# Side-chain variants of a minibinder against a DjlA N-terminal domain protein

A site that mixes nonpolar side chains with carboxylates and exposed backbone poses a chemical problem: a binder must cover the former without depriving the latter of polar partners. Here such a surface was formed by helices and loops of the co-chaperone DjlA N-terminal domain-containing protein from Pseudomonadota. All structures and binding effects below were model predictions, and experiments might show otherwise.

Target sequence: MALIHFSTIKALISDRGATKNQEVLFQEMLLLVLARATSADANVESIEVSHVQQALKESTGNDFSEADILTAASSELFESKSLERTLENAARKLSKEHRITILDCLANLIRADELIRDPELDFFDQVAIALKATPAEIAGLKVSVS

Starting binder sequence: MTYEEVSQRGRDIVKNNDLSTAIYMAEELYELTNYIPVERDRKASKKFLRFLIRTLKRWREIERNQ

This is the structural model for those sequences.
């Protein structure tokens, strides 16, 4: 089943305790977060779909088309209460490593541009809080250097 | 100074201080990045600290509103 349908996340929300594939859950969560970053609710969209595609390829080995990213970005899971609840539920089932990887990918997408915008930081903060990151963990998110 | 050194200092600043002190110290460290000679390290250090400082400030605001 394709990750863009978020079947594991939806099952988690509907059926407490039915969590058996943490790697698929991680991949769905990464896709959810990064796709949302490309379709900010505001009129400021600085994160490139191509950068999201590359981050997903490097972290999950999956190739997503632009259409796949846009479809994922349109998920009903992005209602503000739905997203926060989804992230909090997933945090209980994800390893620390998975949670840090999600934040690391998102932070690097935001930092890729010379200008960091408030809507991007608002979204990052929402994700970081829902995933229960600490300021020390945030400081540990490294800039990608070549 | 290299990006790796700046990154480690930023992590130590956050680990050892409350948010207000960490912000102040990170802003001081940001000013020191102007003296980094290698452009790649200087740019990466500025990206790292700019993001860190803004994130810490927002988290301080969240704490103040609780």
């Amino acid at each position: 089943m394709a990750l863009i349908h978020f079947s594991t996340i939806k099952a988690l929300i509907s059926d407490r305790g039915a969590t058996k594939n943490q790697e698929v859950l991680f991949q769905e969560m990464l896709l959810l977060v990064l796709a949302r970053a490309t379709s900010a609710d505001a009129n400021v969209e600085s994160i490139e779909v191509s950068h999201v595609q590359q981050a997903l390829k490097e972290s999950t080995g999956n190739d997503f088309s632009e259409a796949d990213i846009l479809t994922a970005a349109s998920s009903e899971l992005f209602e503000s209460k739905s997203l926060e609840r989804t992230l909090e539920n997933a945090a209980r089932k994800l390893s620390k490593e998975h949670r840090i990887t999600i934040l690391d990918c998102l932070a690097n997408l935001i930092r890729a541009d010379e200008l960091i915008r408030d809507p991007e930081l608002d979204f990052f903060d929402q994700v970081a809080i829902a995933l229960k990151a600490t300021p020390a963990e945030i400081a540990g998110l490294k800039v990608s250097v070549s | 100074m290299t990006y790796e050194e700046v990154s480690q200092r930023g992590r130590d600043i956050v680990k050892n201080n409350d948010l207000s002190t960490a912000i102040y110290m990170a802003e001081e460290l940001y000013e020191l990045t102007n003296y980094i000679p290698v452009e790649r390290d200087r740019k990466a250090s500025k990206k790292f600290l700019r993001f860190l400082i803004r994130t810490l400030k927002r988290w301080r605001e969240i704490e103040r509103n609780q």

The binder was a helical protein of 66 residues, so every residue numbered above 100 belongs to the target. Each mutant was made from and compared with the baseline, the best design up to that point.

## 1. Ser7His and Arg11Tyr

The prediction was that Ser7His with Arg11Tyr greatly strengthened binding. In helix 1, Ser7 had made no lasting contact, whereas histidine hydrogen-bonded to the backbone of Ala139 and Gly140 and lay against Gly140 and Lys142. Tyr11 kept the arginine's contacts with Ala139 and Gly140 and added Ala136. Small target residues plausibly let rings approach the backbone, although neither mutation was tested alone. Both were carried forward.

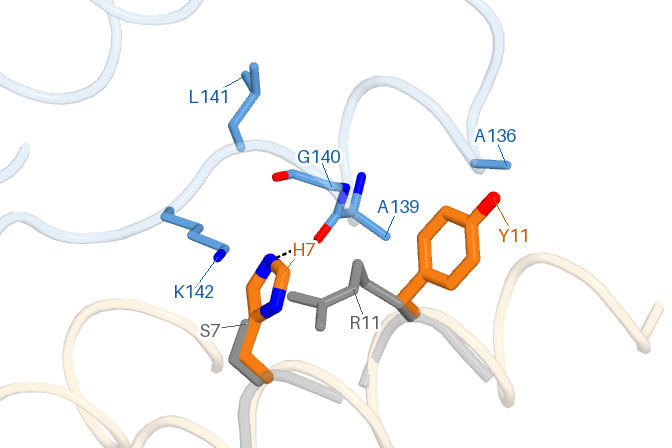
Arg11Tyr and Ser7His beside target Ala136, Ala139, Gly140 and Lys142, with old side chains gray, new ones orange and target residues blue. Throughout, dashed lines are the polar contacts of just the one model drawn; only those that persist from model to model count as bonds in the text.

## 2. Leu19Val

Against the target, Leu19Val made for a far worse predicted binder. Leu19 in helix 2 had rested on Pro135, which the shorter valine apparently could not reach. Binder Trp59 also lost its hydrogen bond to Asp125 and its contacts with Ala133 and Thr134. Leucine was retained.

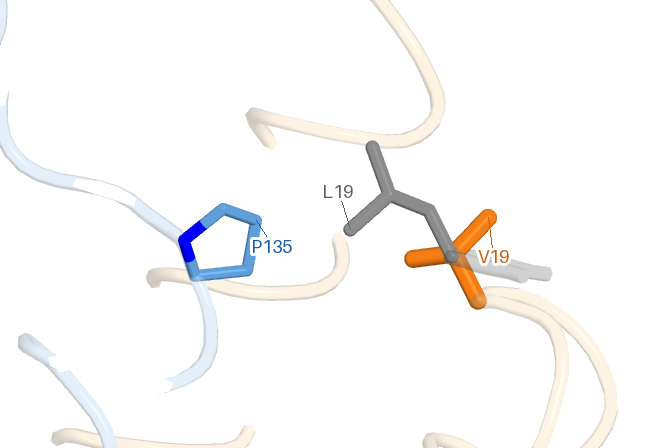
Leu19Val beside target Pro135.

## 3. Ala44Ser and Lys47Gln

Ala44Ser with Lys47Gln was flagged by the model as probably much looser than the baseline. In helix 3, Ser44 gained contact with Ser144 and a hydrogen bond to the Val145 backbone. Gln47 touched Arg111 and Val145 but lacked the lysine's bond to the Arg111 backbone and its contact with Val143. Losing that long, charged donor may have outweighed the gains. Neither mutation was kept.

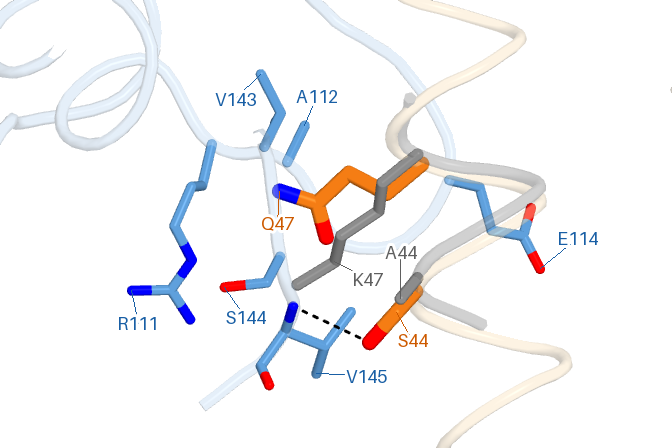
Lys47Gln and Ala44Ser with target Arg111, Val143, Ser144 and Val145.

## 4. Gly10Asp and Lys15Arg

The model suggested that Gly10Asp with Lys15Arg left affinity far lower than before. In helix 1, position 15 only grazed Ala136 with either side chain, but Asp10 pressed against Ala139, and His7 exchanged its backbone bonds at Ala139 and Gly140 for one at Val143. A carboxylate beside a nonpolar residue may have been costly to desolvate. The baseline stood.

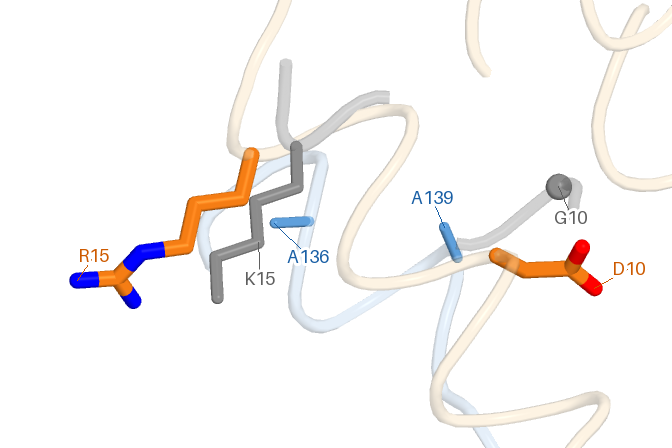
Gly10Asp and Lys15Arg near target Ala136 and Ala139.

## 5. His7Thr and Arg58Tyr

Applied to the baseline, His7Thr with Arg58Tyr strongly disfavored computed binding. Threonine still touched Lys142 but lost the backbone bonds to Ala139 and Gly140. In helix 3, Tyr58 lay against Asp125 and Ile129, yet could not replace the arginine's salt bridge to Asp122. Either polar loss could have contributed, and the pair was dropped.

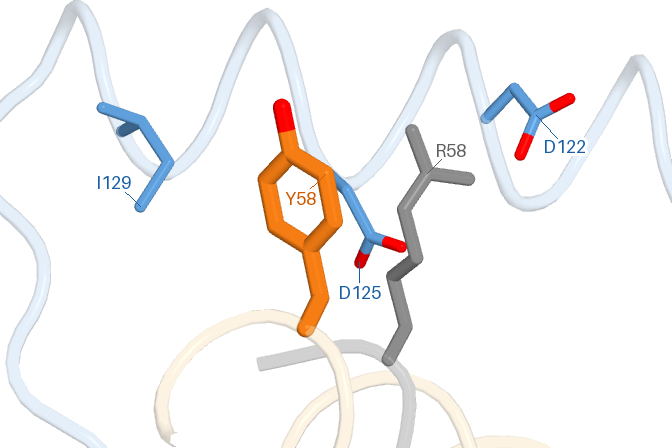
Arg58Tyr with target Asp122, Asp125 and Ile129.

## 6. Glu4Trp and Arg54His

On this target, Glu4Trp with Arg54His was modelled as a probable severe impairment. The mutant could not be placed reliably, so its contacts were unknown. Glu4 in helix 1 had had no stable partner, whereas Arg54 in helix 3 had bonded to the Ile116 backbone, paired with Asp118 and touched Leu121. That made the shorter, largely neutral histidine the likelier cause. Neither mutation was adopted.

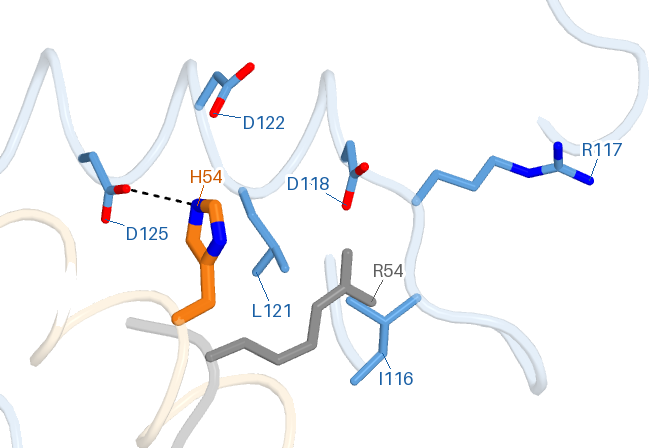
Arg54His with target Ile116, Asp118 and Leu121.

## 7. Lys47Phe and Phe48Leu

The expectation was that Lys47Phe with Phe48Leu greatly weakened binding. Phe47 spread over Ile110, Arg111, Ile116 and Val143, but could not donate the lysine's hydrogen bond. At neighboring position 48, contact shifted from Ala139 to Val143. Binder Phe51 lost Arg111 and Ile116, suggesting that the rings competed for the same surface. The baseline was unchanged.

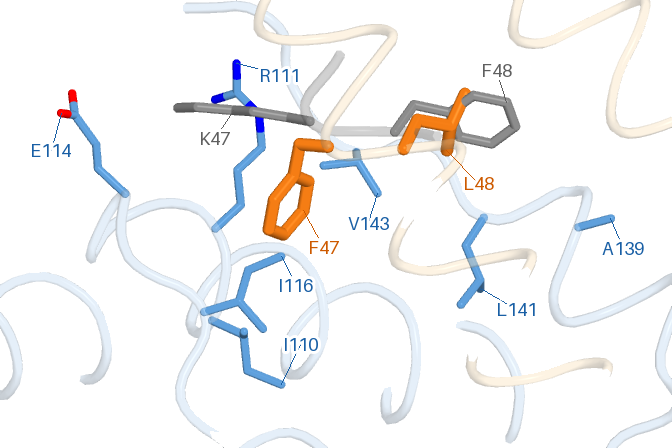
Lys47Phe and Phe48Leu with target Ile110, Arg111, Ile116, Ala139 and Val143.

## 8. Phe51Val

Phe51Val made for a much poorer binder in the predictions. From helix 3, Phe51 had reached Ala107, Ile110, Arg111, Ile116, Leu121 and Phe124; valine retained only Phe124. The salt bridge from Arg54 to Asp118 also disappeared. Valine probably left this largely nonpolar patch underfilled, and it was not kept.

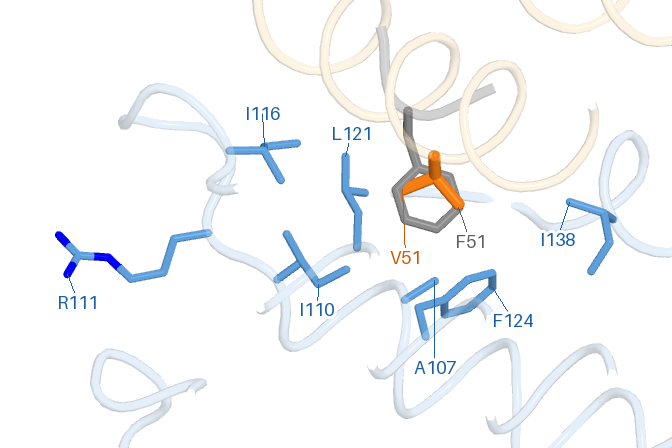
Phe51Val with target Ala107, Ile110, Ile116, Leu121 and Phe124.

## 9. Arg40Phe and Leu52Arg

The model flagged Arg40Phe with Leu52Arg as probably far looser than the baseline. In helix 3, Arg40 had touched Val145 and Leu52 had rested on Ala139, but the mutant gave no dependable bound structure for comparison. Burying a charge at position 52 was a plausible, untested explanation. Both mutations were discarded.

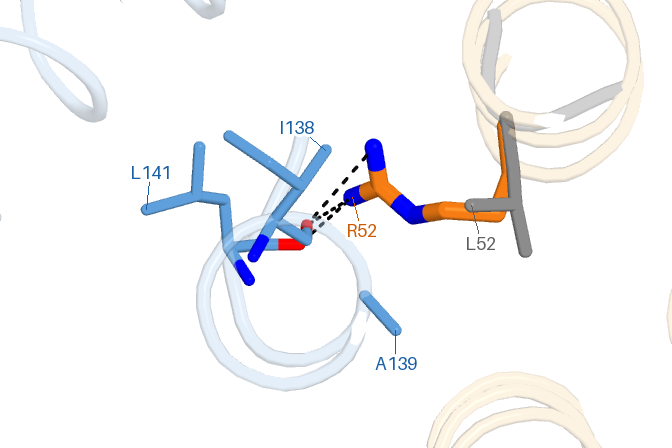
Leu52Arg near target Ile138, Ala139 and Leu141.

## 10. Phe51Ile

The model suggested that Phe51Ile left affinity higher than before. Isoleucine covered less of the patch than phenylalanine but, unlike valine, reached Ala107 as well as Phe124. Elsewhere, binder Arg42 formed a salt bridge with Glu114 and Lys46 touched it, while Arg58 lost its bridge to Asp122 and Trp59 its bond to Asp125. Helix 3 may have settled differently, although these mixed changes did not fully explain the gain. Ile51 entered the baseline.

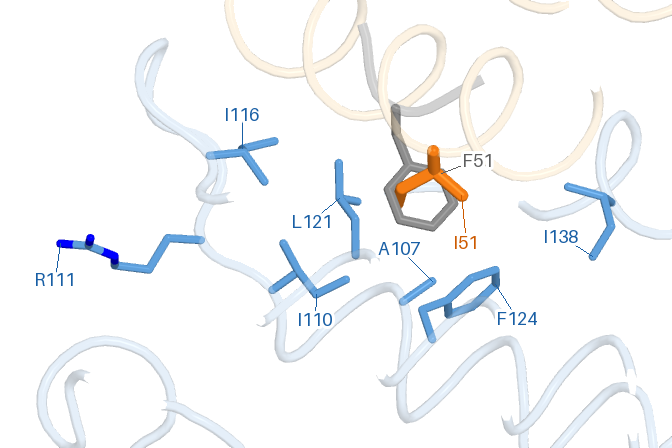
Phe51Ile with target Ala107, Ile110, Ile116, Leu121 and Phe124.

## 11. Phe48Tyr and Trp59Phe

Applied to the baseline, Phe48Tyr with Trp59Phe favored predicted binding. Tyr48 stayed against Ala139 and added a hydrogen bond to its backbone, as a hydroxyl allows. Farther along helix 3, Phe59 gave up the tryptophan's bond to the Ala133 backbone, kept Ile129 and Pro135, and gained Thr134 and Ile138. Arg58 again paired with Asp122. The new donor, the smaller ring or both may have helped, and both were carried forward.

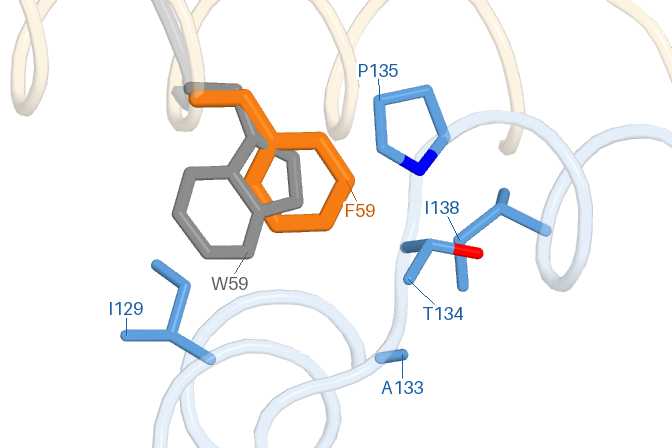
Trp59Phe with target Ile129, Ala133, Thr134, Pro135 and Ile138.

## 12. Lys47Trp and Leu52Trp

For Lys47Trp with Leu52Trp, the computed outcome was a probable large impairment. In this baseline, Lys47 had bonded to the backbone of Ala107 and Ile110; tryptophan kept only the Ala107 bond. Trp52 met Ile138 and Ala139 just as leucine had, while His7 lost its bond to Ala139. The added bulk may have crowded the interface, and neither tryptophan was retained.

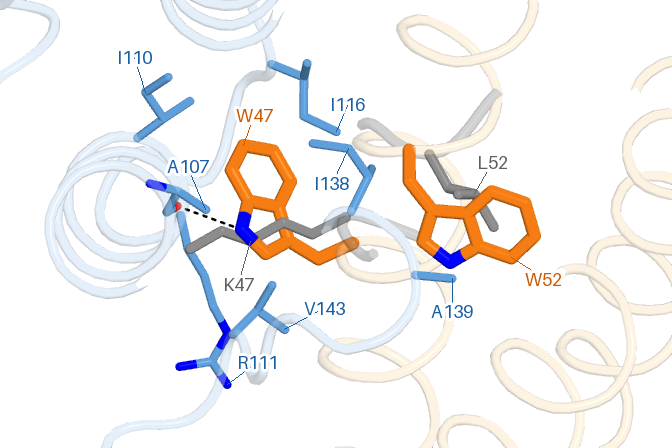
Lys47Trp and Leu52Trp with target Ala107, Ile110, Ile138 and Ala139.

## 13. Arg40Lys

The prediction was that Arg40Lys left binding about unchanged. Lysine lay against Val145 as arginine had, consistent with an exchange between long, positively charged side chains near the target's C terminus. Arg40 remained in the baseline.

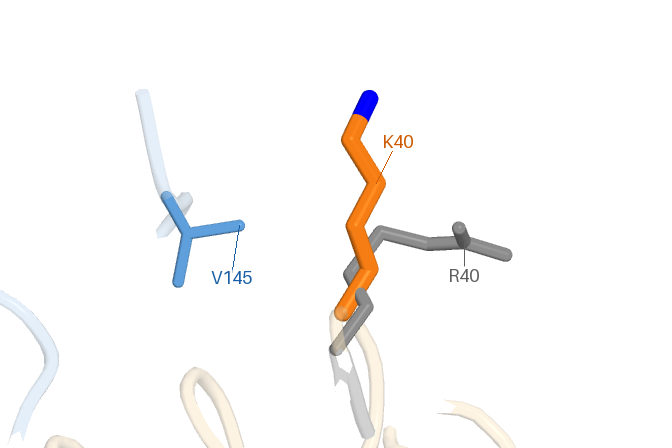
Arg40Lys beside target Val145.

## 14. Tyr3Glu and Lys47Trp

Against the target, Tyr3Glu with Lys47Trp made for a far worse modelled binder. Tyr3 in helix 1 had rested on Val143 and bonded to its backbone, whereas glutamate engaged Ser144. Trp47 again lacked the bond to Ile110, and His7 lost its bonds to Ala139 and Gly140. Disrupted backbone recognition offered a reasonable explanation, though the mutations' shares were unresolved. The pair was set aside.

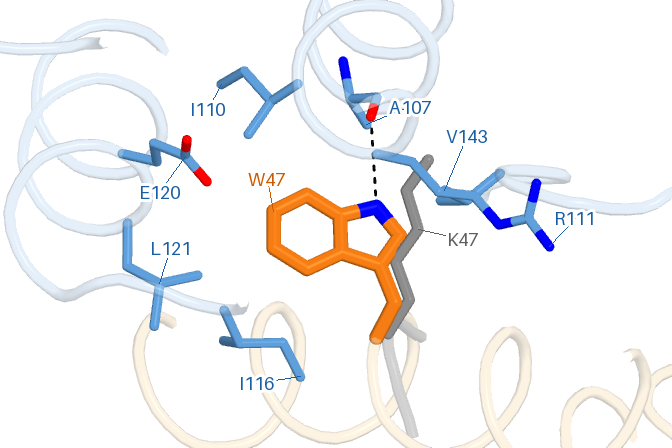
Lys47Trp with target Ala107, Ile110, Ile116, Leu121 and Val143.

## 15. Ala44Trp and Ile51Met

Ala44Trp with Ile51Met was flagged by the model as probably indistinguishable from the baseline. Trp44 covered Val143, Ser144 and Val145, a stretch that alanine had scarcely reached, and Met51 added Arg111, Ile116 and Leu121 to the isoleucine's contacts. Lys47 moved its backbone bonds from Ala107 and Ile110 to Arg111 and Asp113. Broader contact brought no evident benefit, perhaps because effects offset each other. Neither mutation was kept.

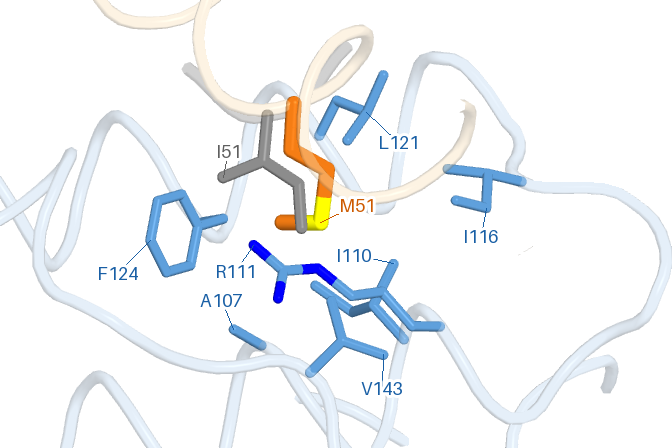
Ile51Met with target Ala107, Ile110, Arg111, Ile116, Leu121 and Phe124.

## 16. Arg40Ser

The model suggested that Arg40Ser left affinity about where it was. Serine only brushed Val145, against which arginine had lain, implying that neither length nor charge mattered much here. The baseline kept arginine.

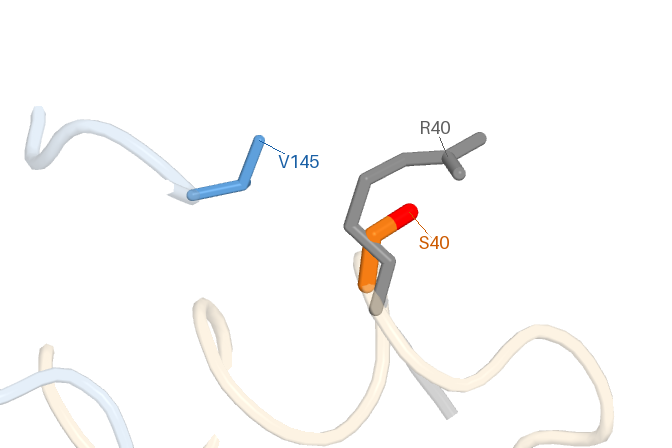
Arg40Ser beside target Val145.

## 17. Met25Gln and Arg40Lys

Applied to the baseline, Met25Gln with Arg40Lys was predicted to be roughly neutral for binding. Position 25 in helix 2 made no persistent target contact with either side chain. Lys40 only skimmed Val145, which binder Lys43 now touched. Both mutations appeared peripheral, and neither was carried forward.

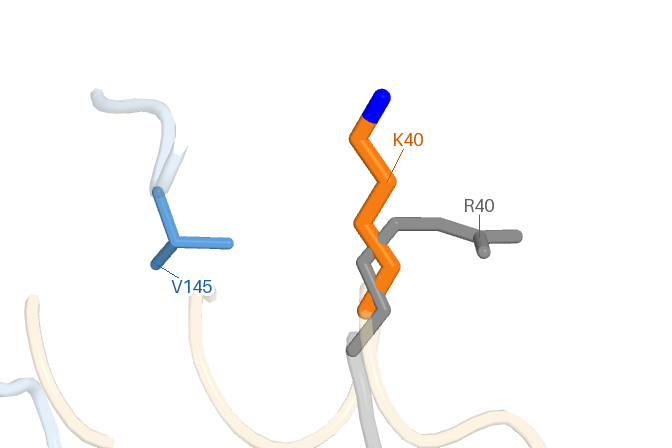
Arg40Lys near target Val145.

## The final design

The best design overall was mutant 11, which combined Ser7His, Arg11Tyr, Phe48Tyr, Phe51Ile and Trp59Phe. It ranked far above the start, and its interface was predicted with confidence.

Final binder sequence: MTYEEVHQRGYDIVKNNDLSTAIYMAEELYELTNYIPVERDRKASKKYLRILIRTLKRFREIERNQ

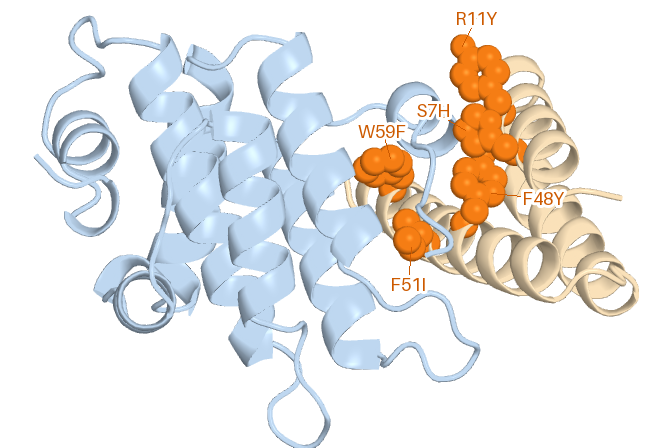
The final complex, with the target pale blue, the binder pale orange and side chains that differ from the start as orange spheres.

## What the target wanted from a binder

The predictions favored side chains that could both cover the target and hydrogen-bond to its backbone. Tyr3 did so at Val143, His7 along Ala139 to Lys142, Tyr48 at Ala139, and Lys47 around Ala107 and Ile110. Every mutant that replaced Tyr3, His7 or Lys47 ranked far lower, although each carried a second mutation.

On nonpolar surfaces, the predictions appeared to favor fit over bulk. Position 51 seemed to need enough reach for Ala107 and Phe124: isoleucine surpassed phenylalanine, methionine was tolerated alongside Ala44Trp, and valine fared poorly. Leu19 was preferred to valine at Pro135. Phe59 near Ile129 and Ile138, and Tyr11 over Ala139 and Gly140, each belonged to a favorable pair.

Opposite Asp118, Asp122 and Asp125, the favored design placed Arg50, Arg54 and Arg58, whereas position 40 tolerated lysine or serine. The predictions argued most directly against valine at position 19 or 51. On the weaker evidence of paired mutations, they also favored keeping the arginines at 54 and 58 and avoiding an acid at 10, an aromatic ring at 47, and charge or added bulk at 52.